# Antibody Fv variants against ribosomal protein bS20

The binder, an antibody Fv, covers two helices, the short loop between them and a patch near the C-terminus of small ribosomal subunit protein bS20 from a Planctomycetota bacterium. This surface is basic along the first helix, turns acidic around the loop and the second helix, and is rich in alanine at the C-terminal patch. All structures and outcomes here are computed, and none is measured in the lab.

Target sequence: MPHTESAKKRLRQNEKRRLRNKARTTELKSVRKQVQRALHDGQPDQAAESARLLTKKVDQAAAKGTVHKNKAARWKSRIAKAVNKAKATAAAPKA

Starting design: VH: QVQLVQSGAEVKKPGASVKVSCKAFGYTDTRYFMHWVRQAPGQGLEWVGWINMLNGGTNYAQKFQGRVTMTRDTSISTAYMELSRLRSDDTAVYYCARPGHGRPGFAIWGQGTMVTVSS VL: DIQMTQSPSSVSASVGDRVTIACRASESIGNYLNWYQQRPGKAPQLLIYAASTLKSGVPSRFSGSGSGTDFTLTINSLQPEDFATYYCQQYLRSPYTFGGGTKLEIK

In silico complex, binder last:
Amino acid sequence: MPHTESAKKRLRQNEKRRLRNKARTTELKSVRKQVQRALHDGQPDQAAESARLLTKKVDQAAAKGTVHKNKAARWKSRIAKAVNKAKATAAAPKA
Amino acid sequence: QVQLVQSGAEVKKPGASVKVSCKAFGYTDTRYFMHWVRQAPGQGLEWVGWINMLNGGTNYAQKFQGRVTMTRDTSISTAYMELSRLRSDDTAVYYCARPGHGRPGFAIWGQGTMVTVSS
Amino acid sequence: DIQMTQSPSSVSASVGDRVTIACRASESIGNYLNWYQQRPGKAPQLLIYAASTLKSGVPSRFSGSGSGTDFTLTINSLQPEDFATYYCQQYLRSPYTFGGGTKLEIK
Repeated sequence: MPHTESAKKRLRQNEKRRLRNKARTTELKSVRKQVQRALHDGQPDQAAESARLLTKKVDQAAAKGTVHKNKAARWKSRIAKAVNKAKATAAAPKA
Repeated sequence: QVQLVQSGAEVKKPGASVKVSCKAFGYTDTRYFMHWVRQAPGQGLEWVGWINMLNGGTNYAQKFQGRVTMTRDTSISTAYMELSRLRSDDTAVYYCARPGHGRPGFAIWGQGTMVTVSS
Repeated sequence: DIQMTQSPSSVSASVGDRVTIACRASESIGNYLNWYQQRPGKAPQLLIYAASTLKSGVPSRFSGSGSGTDFTLTINSLQPEDFATYYCQQYLRSPYTFGGGTKLEIK
């Protein structure tokens, strides 16, 4: 039955797409956790490196439609602010 | 309690390469950076570089650029440092080290691997 | 690169003495400074992080102070087991440079 075979093909392709999007989202969460850990551990240079990688991964996900562009922009802005604050605090002696 | 166990001592001739391993035991994840530090006999500590255990990204001290390669295999919780075109002044103990959870500073060190480069 | 200069390069002292070791950074590093102890034939051991915070289990006779460019490690009432070489290290940005070390010898 052409209709039955067409429906089976669509189900296989939809599942394949779902798994790819889940893997990409999981990767984004892992990189984000690494940035947060580096900031928590007082490691601003490692946090900056991880943030650069997160920015790259978020931009790739947005281009693929896995993440909405507004969410991508918000994540990048928040992470950049946190890293810049950590670096500025390190450069200025405490009064 | 994370423990780092390094591969055994190596004797190499000038021009050869060496690959040192550092296996992590205990509670491990990949959200940290592994550092490599060396110490020539009777000398001080020298930072070689780090590898991001999550994605394999690296950062090397300029002195080692082009001669050092750091890799990892997350399936066996192991980091590697390979140093090529060895010369006699590469003779040193090579350490892997990492921060403990929730604090800076290298709280966890491997036992060191002696690499001797002699003709 | 951020250069770390330690002084003195060596010191002889007696049990019970107070010993002070200095570390200077070539630019401000805030409080991103570690101190390590290395006994002969052993890997370094972390003593102090964030310039002045003792790692758990480190004896209270050890203390660290300073911020910016000038830092001090102090050992009050020196004990025989404190015979070692001491290193400072900045961790603000790579390369995570160490000081040249201070060898502490017990008279």

Numbering is sequential along each chain. Binder residues carry VH or VL, and residues without a prefix belong to the target. Each mutant is compared with its parent sequence, the best design up to that point.

## The CDR3 loops over the target loop

VH P104Q ranks about the same as the parent sequence and is not kept. The CDR-H3 proline only grazes D41, G42 and Q43, and glutamine finds no lasting partner. Hydrogen bonds from VH H35 to Q46 and between the backbones of VL G30 and A90 also disappear, at no evident cost.

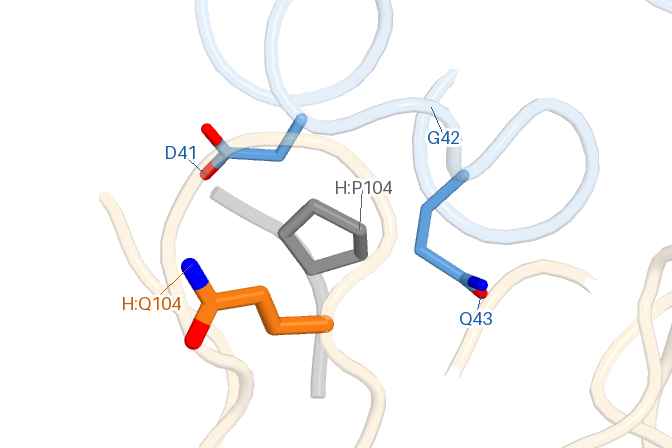
VH P104Q beside target D41, G42 and Q43, with the old side chain gray, the new one orange and target residues blue. Here and below, any dashes link polar atoms that lie close in one sampled model; the text goes by what most predictions agree on, which may be fewer bonds.

VL Y91L leaves the ranking essentially unchanged, so tyrosine stays. In CDR-L3 it lightly touches G42 and P44, and leucine does likewise while also brushing Q43. Elsewhere, gains such as VH W50 against Q46 come with losses such as the backbone hydrogen bond from VH G102 to D41. The aromatic ring appears dispensable in this setting.

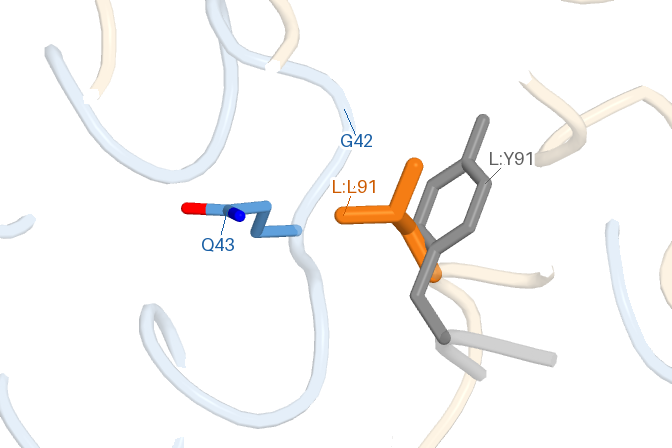
VL Y91L with target G42 and Q43.

## CDR-H1 beside the basic helix

With VH R31G, the design ranks level with its parent, which is retained. Arginine lies against K33 and Q34, placing its positive charge near that of K33, whereas glycine makes only faint contact with Q34 and R37. Lost packing and relieved repulsion may cancel out.

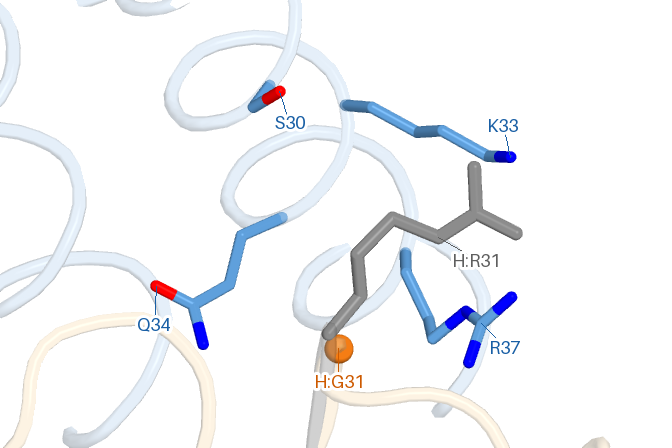
VH R31G with target S30, K33, Q34 and R37.

VH T30N is expected to be a stronger binder and becomes the parent sequence. Threonine and asparagine both just reach Q34, so local contacts do not explain the gain. In CDR-H2, VH W50 now packs against D45 and Q46, which may reflect a small shift in how the Fv sits.

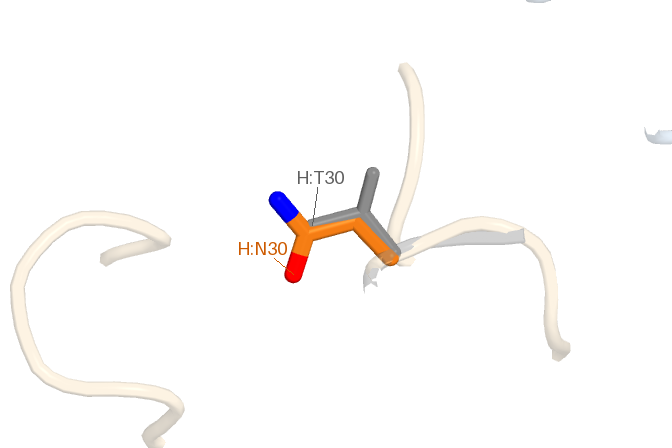
VH T30N, with no target residue near enough to be drawn.

## The VH loops along the helix and loop

VH P104L ranks worse and is dropped. Proline's light contact with D41, G42 and Q43 shrinks to a touch on Q43. VL S94 gains a hydrogen bond to D45, but VH W50 and VL Y96 stop packing against that aspartate, and the backbone bond between VL G30 and A90 is lost. The cost may lie in these indirect changes.

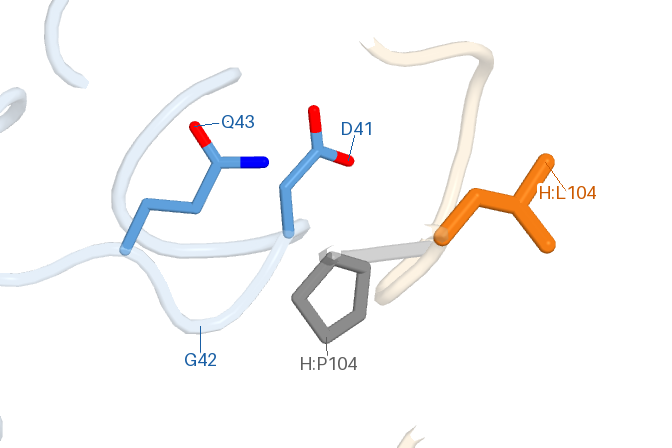
VH P104L with target D41, G42 and Q43.

A weaker binder is predicted for VH Y32L, so the parent stands. This CDR-H1 tyrosine only skims Q34 and R37, yet the leucine mutant cannot be placed reliably on the target. The ring may support the shape of its own loop, though there are no new contacts to confirm this.

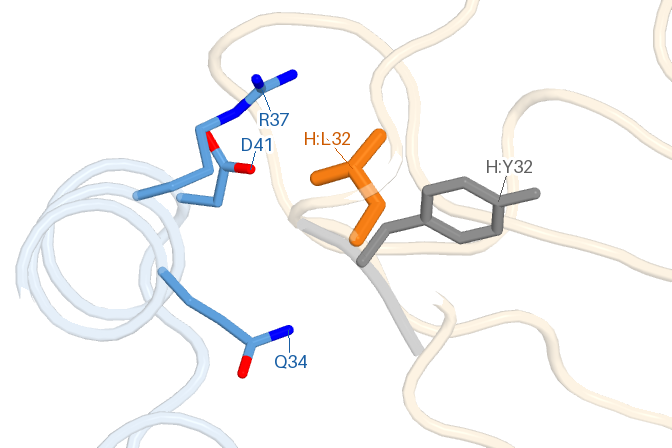
VH Y32L with target Q34, R37 and D41.

VH G100Y also ranks worse than the parent sequence. Glycine sits just within reach of D41, while tyrosine makes no consistent target contact, and VH W50 comes away from D45 and Q46. Glycine fits tight spaces and unusual backbone angles, either of which could matter in CDR-H3.

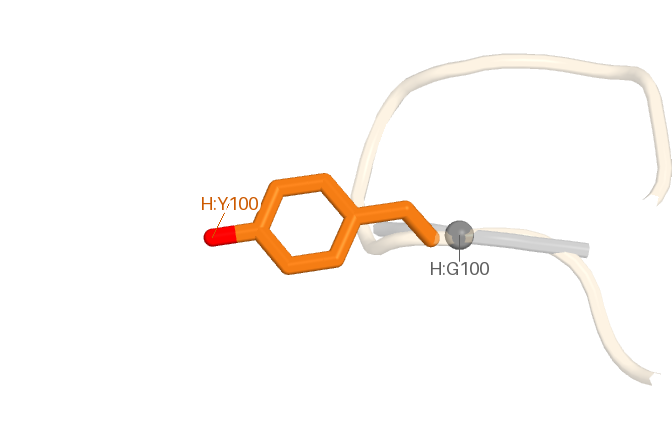
VH G100Y, with no target residue close enough to show.

VH L54Q is expected to be a much weaker binder and is discarded. The CDR-H2 leucine rests on S30, V31 and Q34, and with glutamine no trustworthy arrangement of the complex emerges. A polar amide is probably a poor substitute for a branched hydrocarbon covering V31.

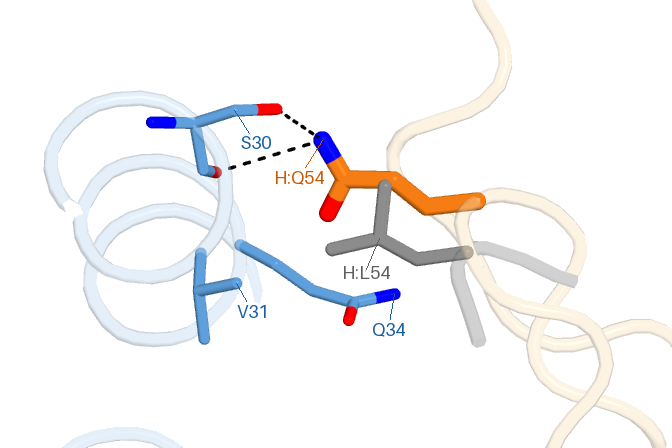
VH L54Q with target S30, V31 and Q34.

The VH G100F mutant ranks worse, and glycine stays. Like tyrosine, phenylalanine gives up the slight contact with D41 without finding another, and VH W50 again leaves D45 and Q46, although VH R31 gains packing against S30. The similar results suggest that the trouble is ring bulk or the loss of glycine's flexibility, rather than tyrosine's hydroxyl.

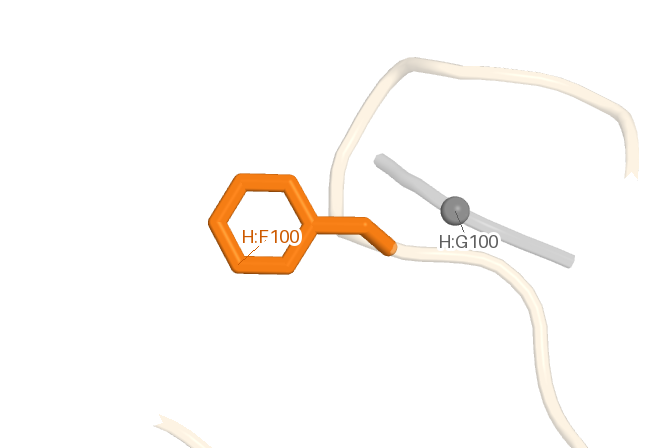
VH G100F, with no target residue in drawing range.

## CDR-L1 between the loop and the C-terminal patch

VL Y32D ranks far worse and is not carried forward. Tyrosine lies against both P44 and A90, spanning two separate stretches of the target, and the aspartate mutant has no dependable placement. A short, charged side chain is likely ill-suited to these nonpolar partners, which offer nothing in return for the water it would shed.

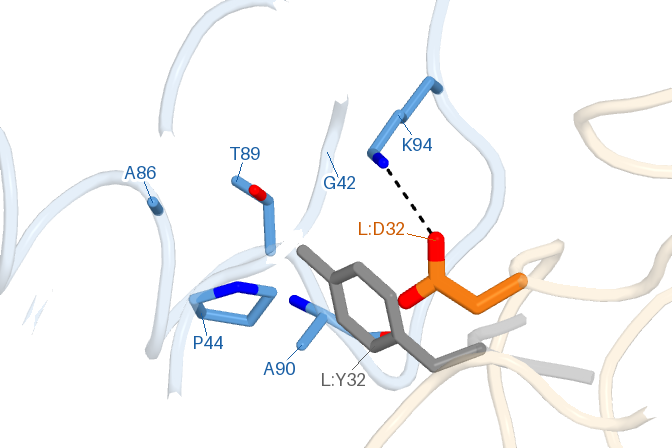
VL Y32D with target G42, P44, A86, T89, A90 and K94.

## Around the VH footprint

VH N55S ranks better and joins VH T30N in the parent sequence. Asparagine and serine both pack against L53, and the smaller residue may simply fit more easily, but the contacts give no clear reason. VH W50 loses its packing with D45 and Q46 here too, so that loss alone does not signal a worse design.

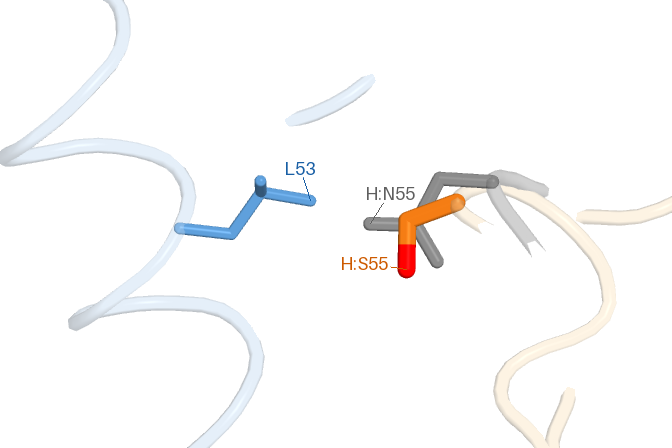
VH N55S with target L53.

VH P104T is expected to bind more weakly and is set aside. In this parent, proline packs against Q43, whereas threonine holds no stable contact. New packing of VH R103 with D41 and VL Y32 with G42 accompanies the loss of the VH H35 hydrogen bond to Q46 and of VL Y96 packing with D45. Leucine at VH 104 also costs that D45 contact and the tolerated glutamine does not, a possible explanation, although the three mutants have different parents.

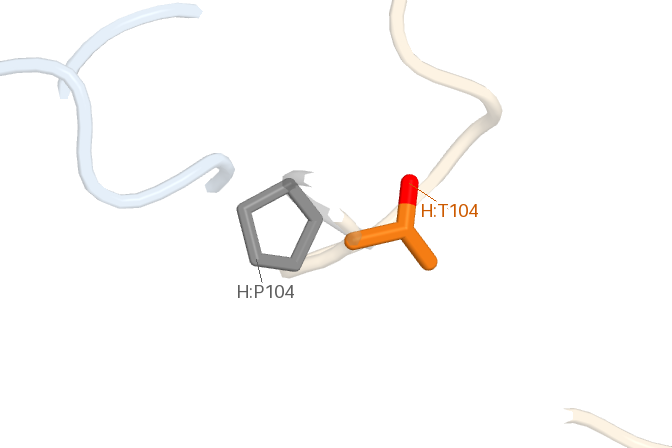
VH P104T with the old binder laid onto the new pose and no target residue near enough to be drawn.

The conservative swap VH D29E ranks worse, leaving aspartate in place. Aspartate forms a salt bridge with R37, but glutamate keeps no regular contact with the target. VH R31 also comes off Q34, while some packing appears elsewhere. Since the charge is unchanged, the salt bridge seems to depend on side-chain length.

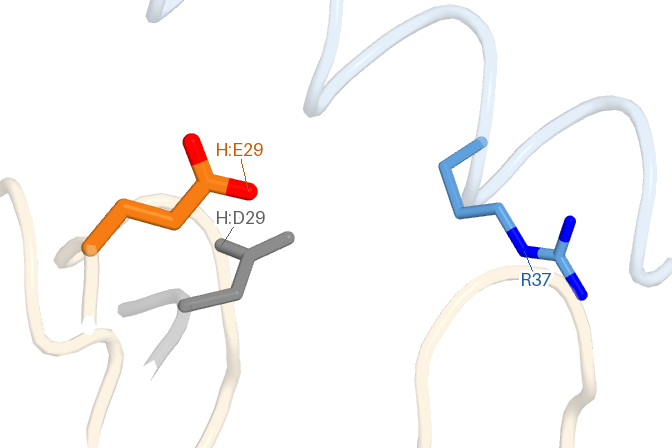
VH D29E with target R37.

## The VL footprint, from D45 to the C-terminal patch

VL Y96R is expected to be a stronger binder and enters the parent sequence. The CDR-L3 tyrosine packs against D45 and hydrogen-bonds to it. Arginine keeps the packing, forms a salt bridge with D45 and adds a hydrogen bond to Q43. Matching the aspartate's charge is the likely benefit. VH W50 also returns to D45 and Q46 and VL Y91 settles against P44, while VH R31 loses its packing with Q34.

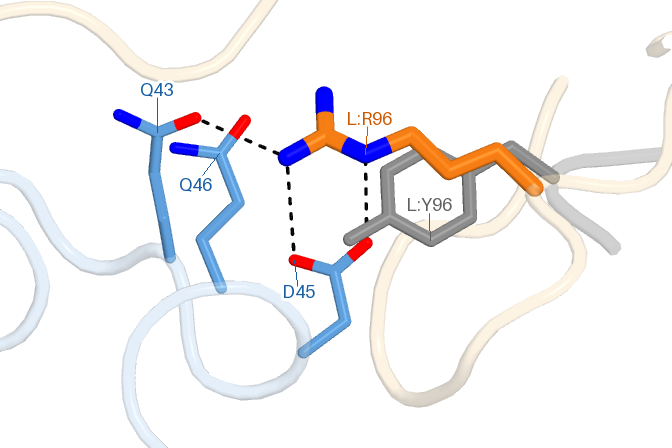
VL Y96R with target Q43, D45 and Q46.

VL S28Y makes no appreciable difference to the ranking and is not kept. Serine hydrogen-bonds to the backbone of A90, while tyrosine instead lies along A91, A92 and P93. At this edge of the site, the two kinds of contact appear to be an even trade.

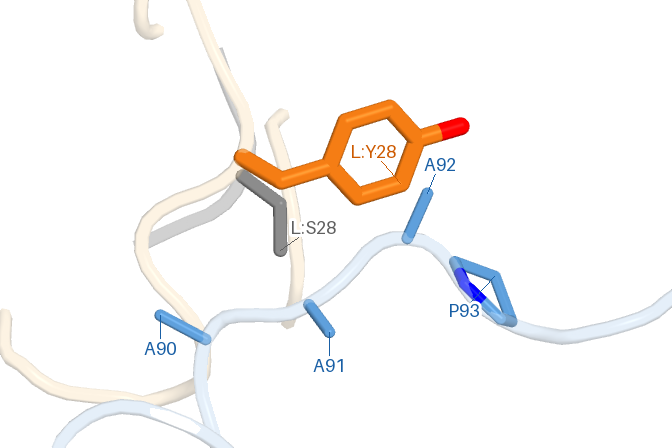
VL S28Y with target A90, A91, A92 and P93.

## The whole interface

The best design of the series carries VH T30N/N55S and VL Y96R. It ranks far better than the start, and its interface is predicted with moderate confidence.

Best design: VH: QVQLVQSGAEVKKPGASVKVSCKAFGYTDNRYFMHWVRQAPGQGLEWVGWINMLSGGTNYAQKFQGRVTMTRDTSISTAYMELSRLRSDDTAVYYCARPGHGRPGFAIWGQGTMVTVSS VL: DIQMTQSPSSVSASVGDRVTIACRASESIGNYLNWYQQRPGKAPQLLIYAASTLKSGVPSRFSGSGSGTDFTLTINSLQPEDFATYYCQQYLRSPRTFGGGTKLEIK

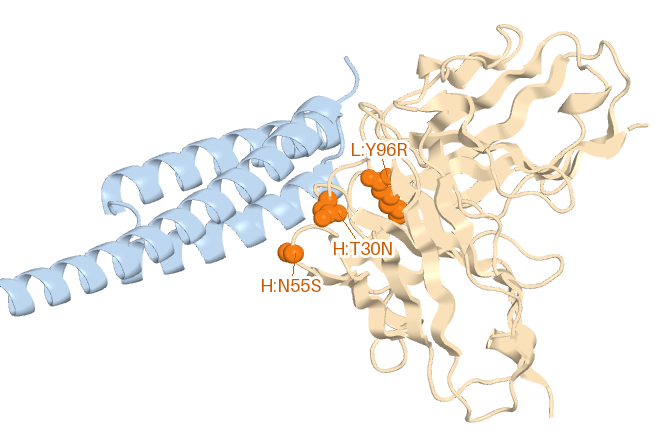
The whole complex, with the target pale blue, the binder pale orange and side chains that differ from the start as orange spheres.

The predictions favor nonpolar cover on both sides of the site: leucine at VH 54 over V31, and tyrosine at VL 32 across P44 and A90. They also favor charges of suitable reach, with aspartate at VH 29 facing R37 and arginine at VL 96 facing D45. VH F33, VH H35, VH W50 and VH N52 form the modelled contacts around Q34, Q46 and E49, though no swap tests them.

Among the supporting positions, the preferred residues are asparagine at VH 30, serine at VH 55, tyrosine at VH 32, glycine at VH 100 and proline at VH 104. VH 31, VL 28 and VL 91 each tolerate the one alternative tried. The predictions argue against aromatic rings at VH 100, leucine at VH 32, leucine or threonine at VH 104 and a longer acid at VH 29, and most strongly against polar glutamine at VH 54 or charged aspartate at VL 32.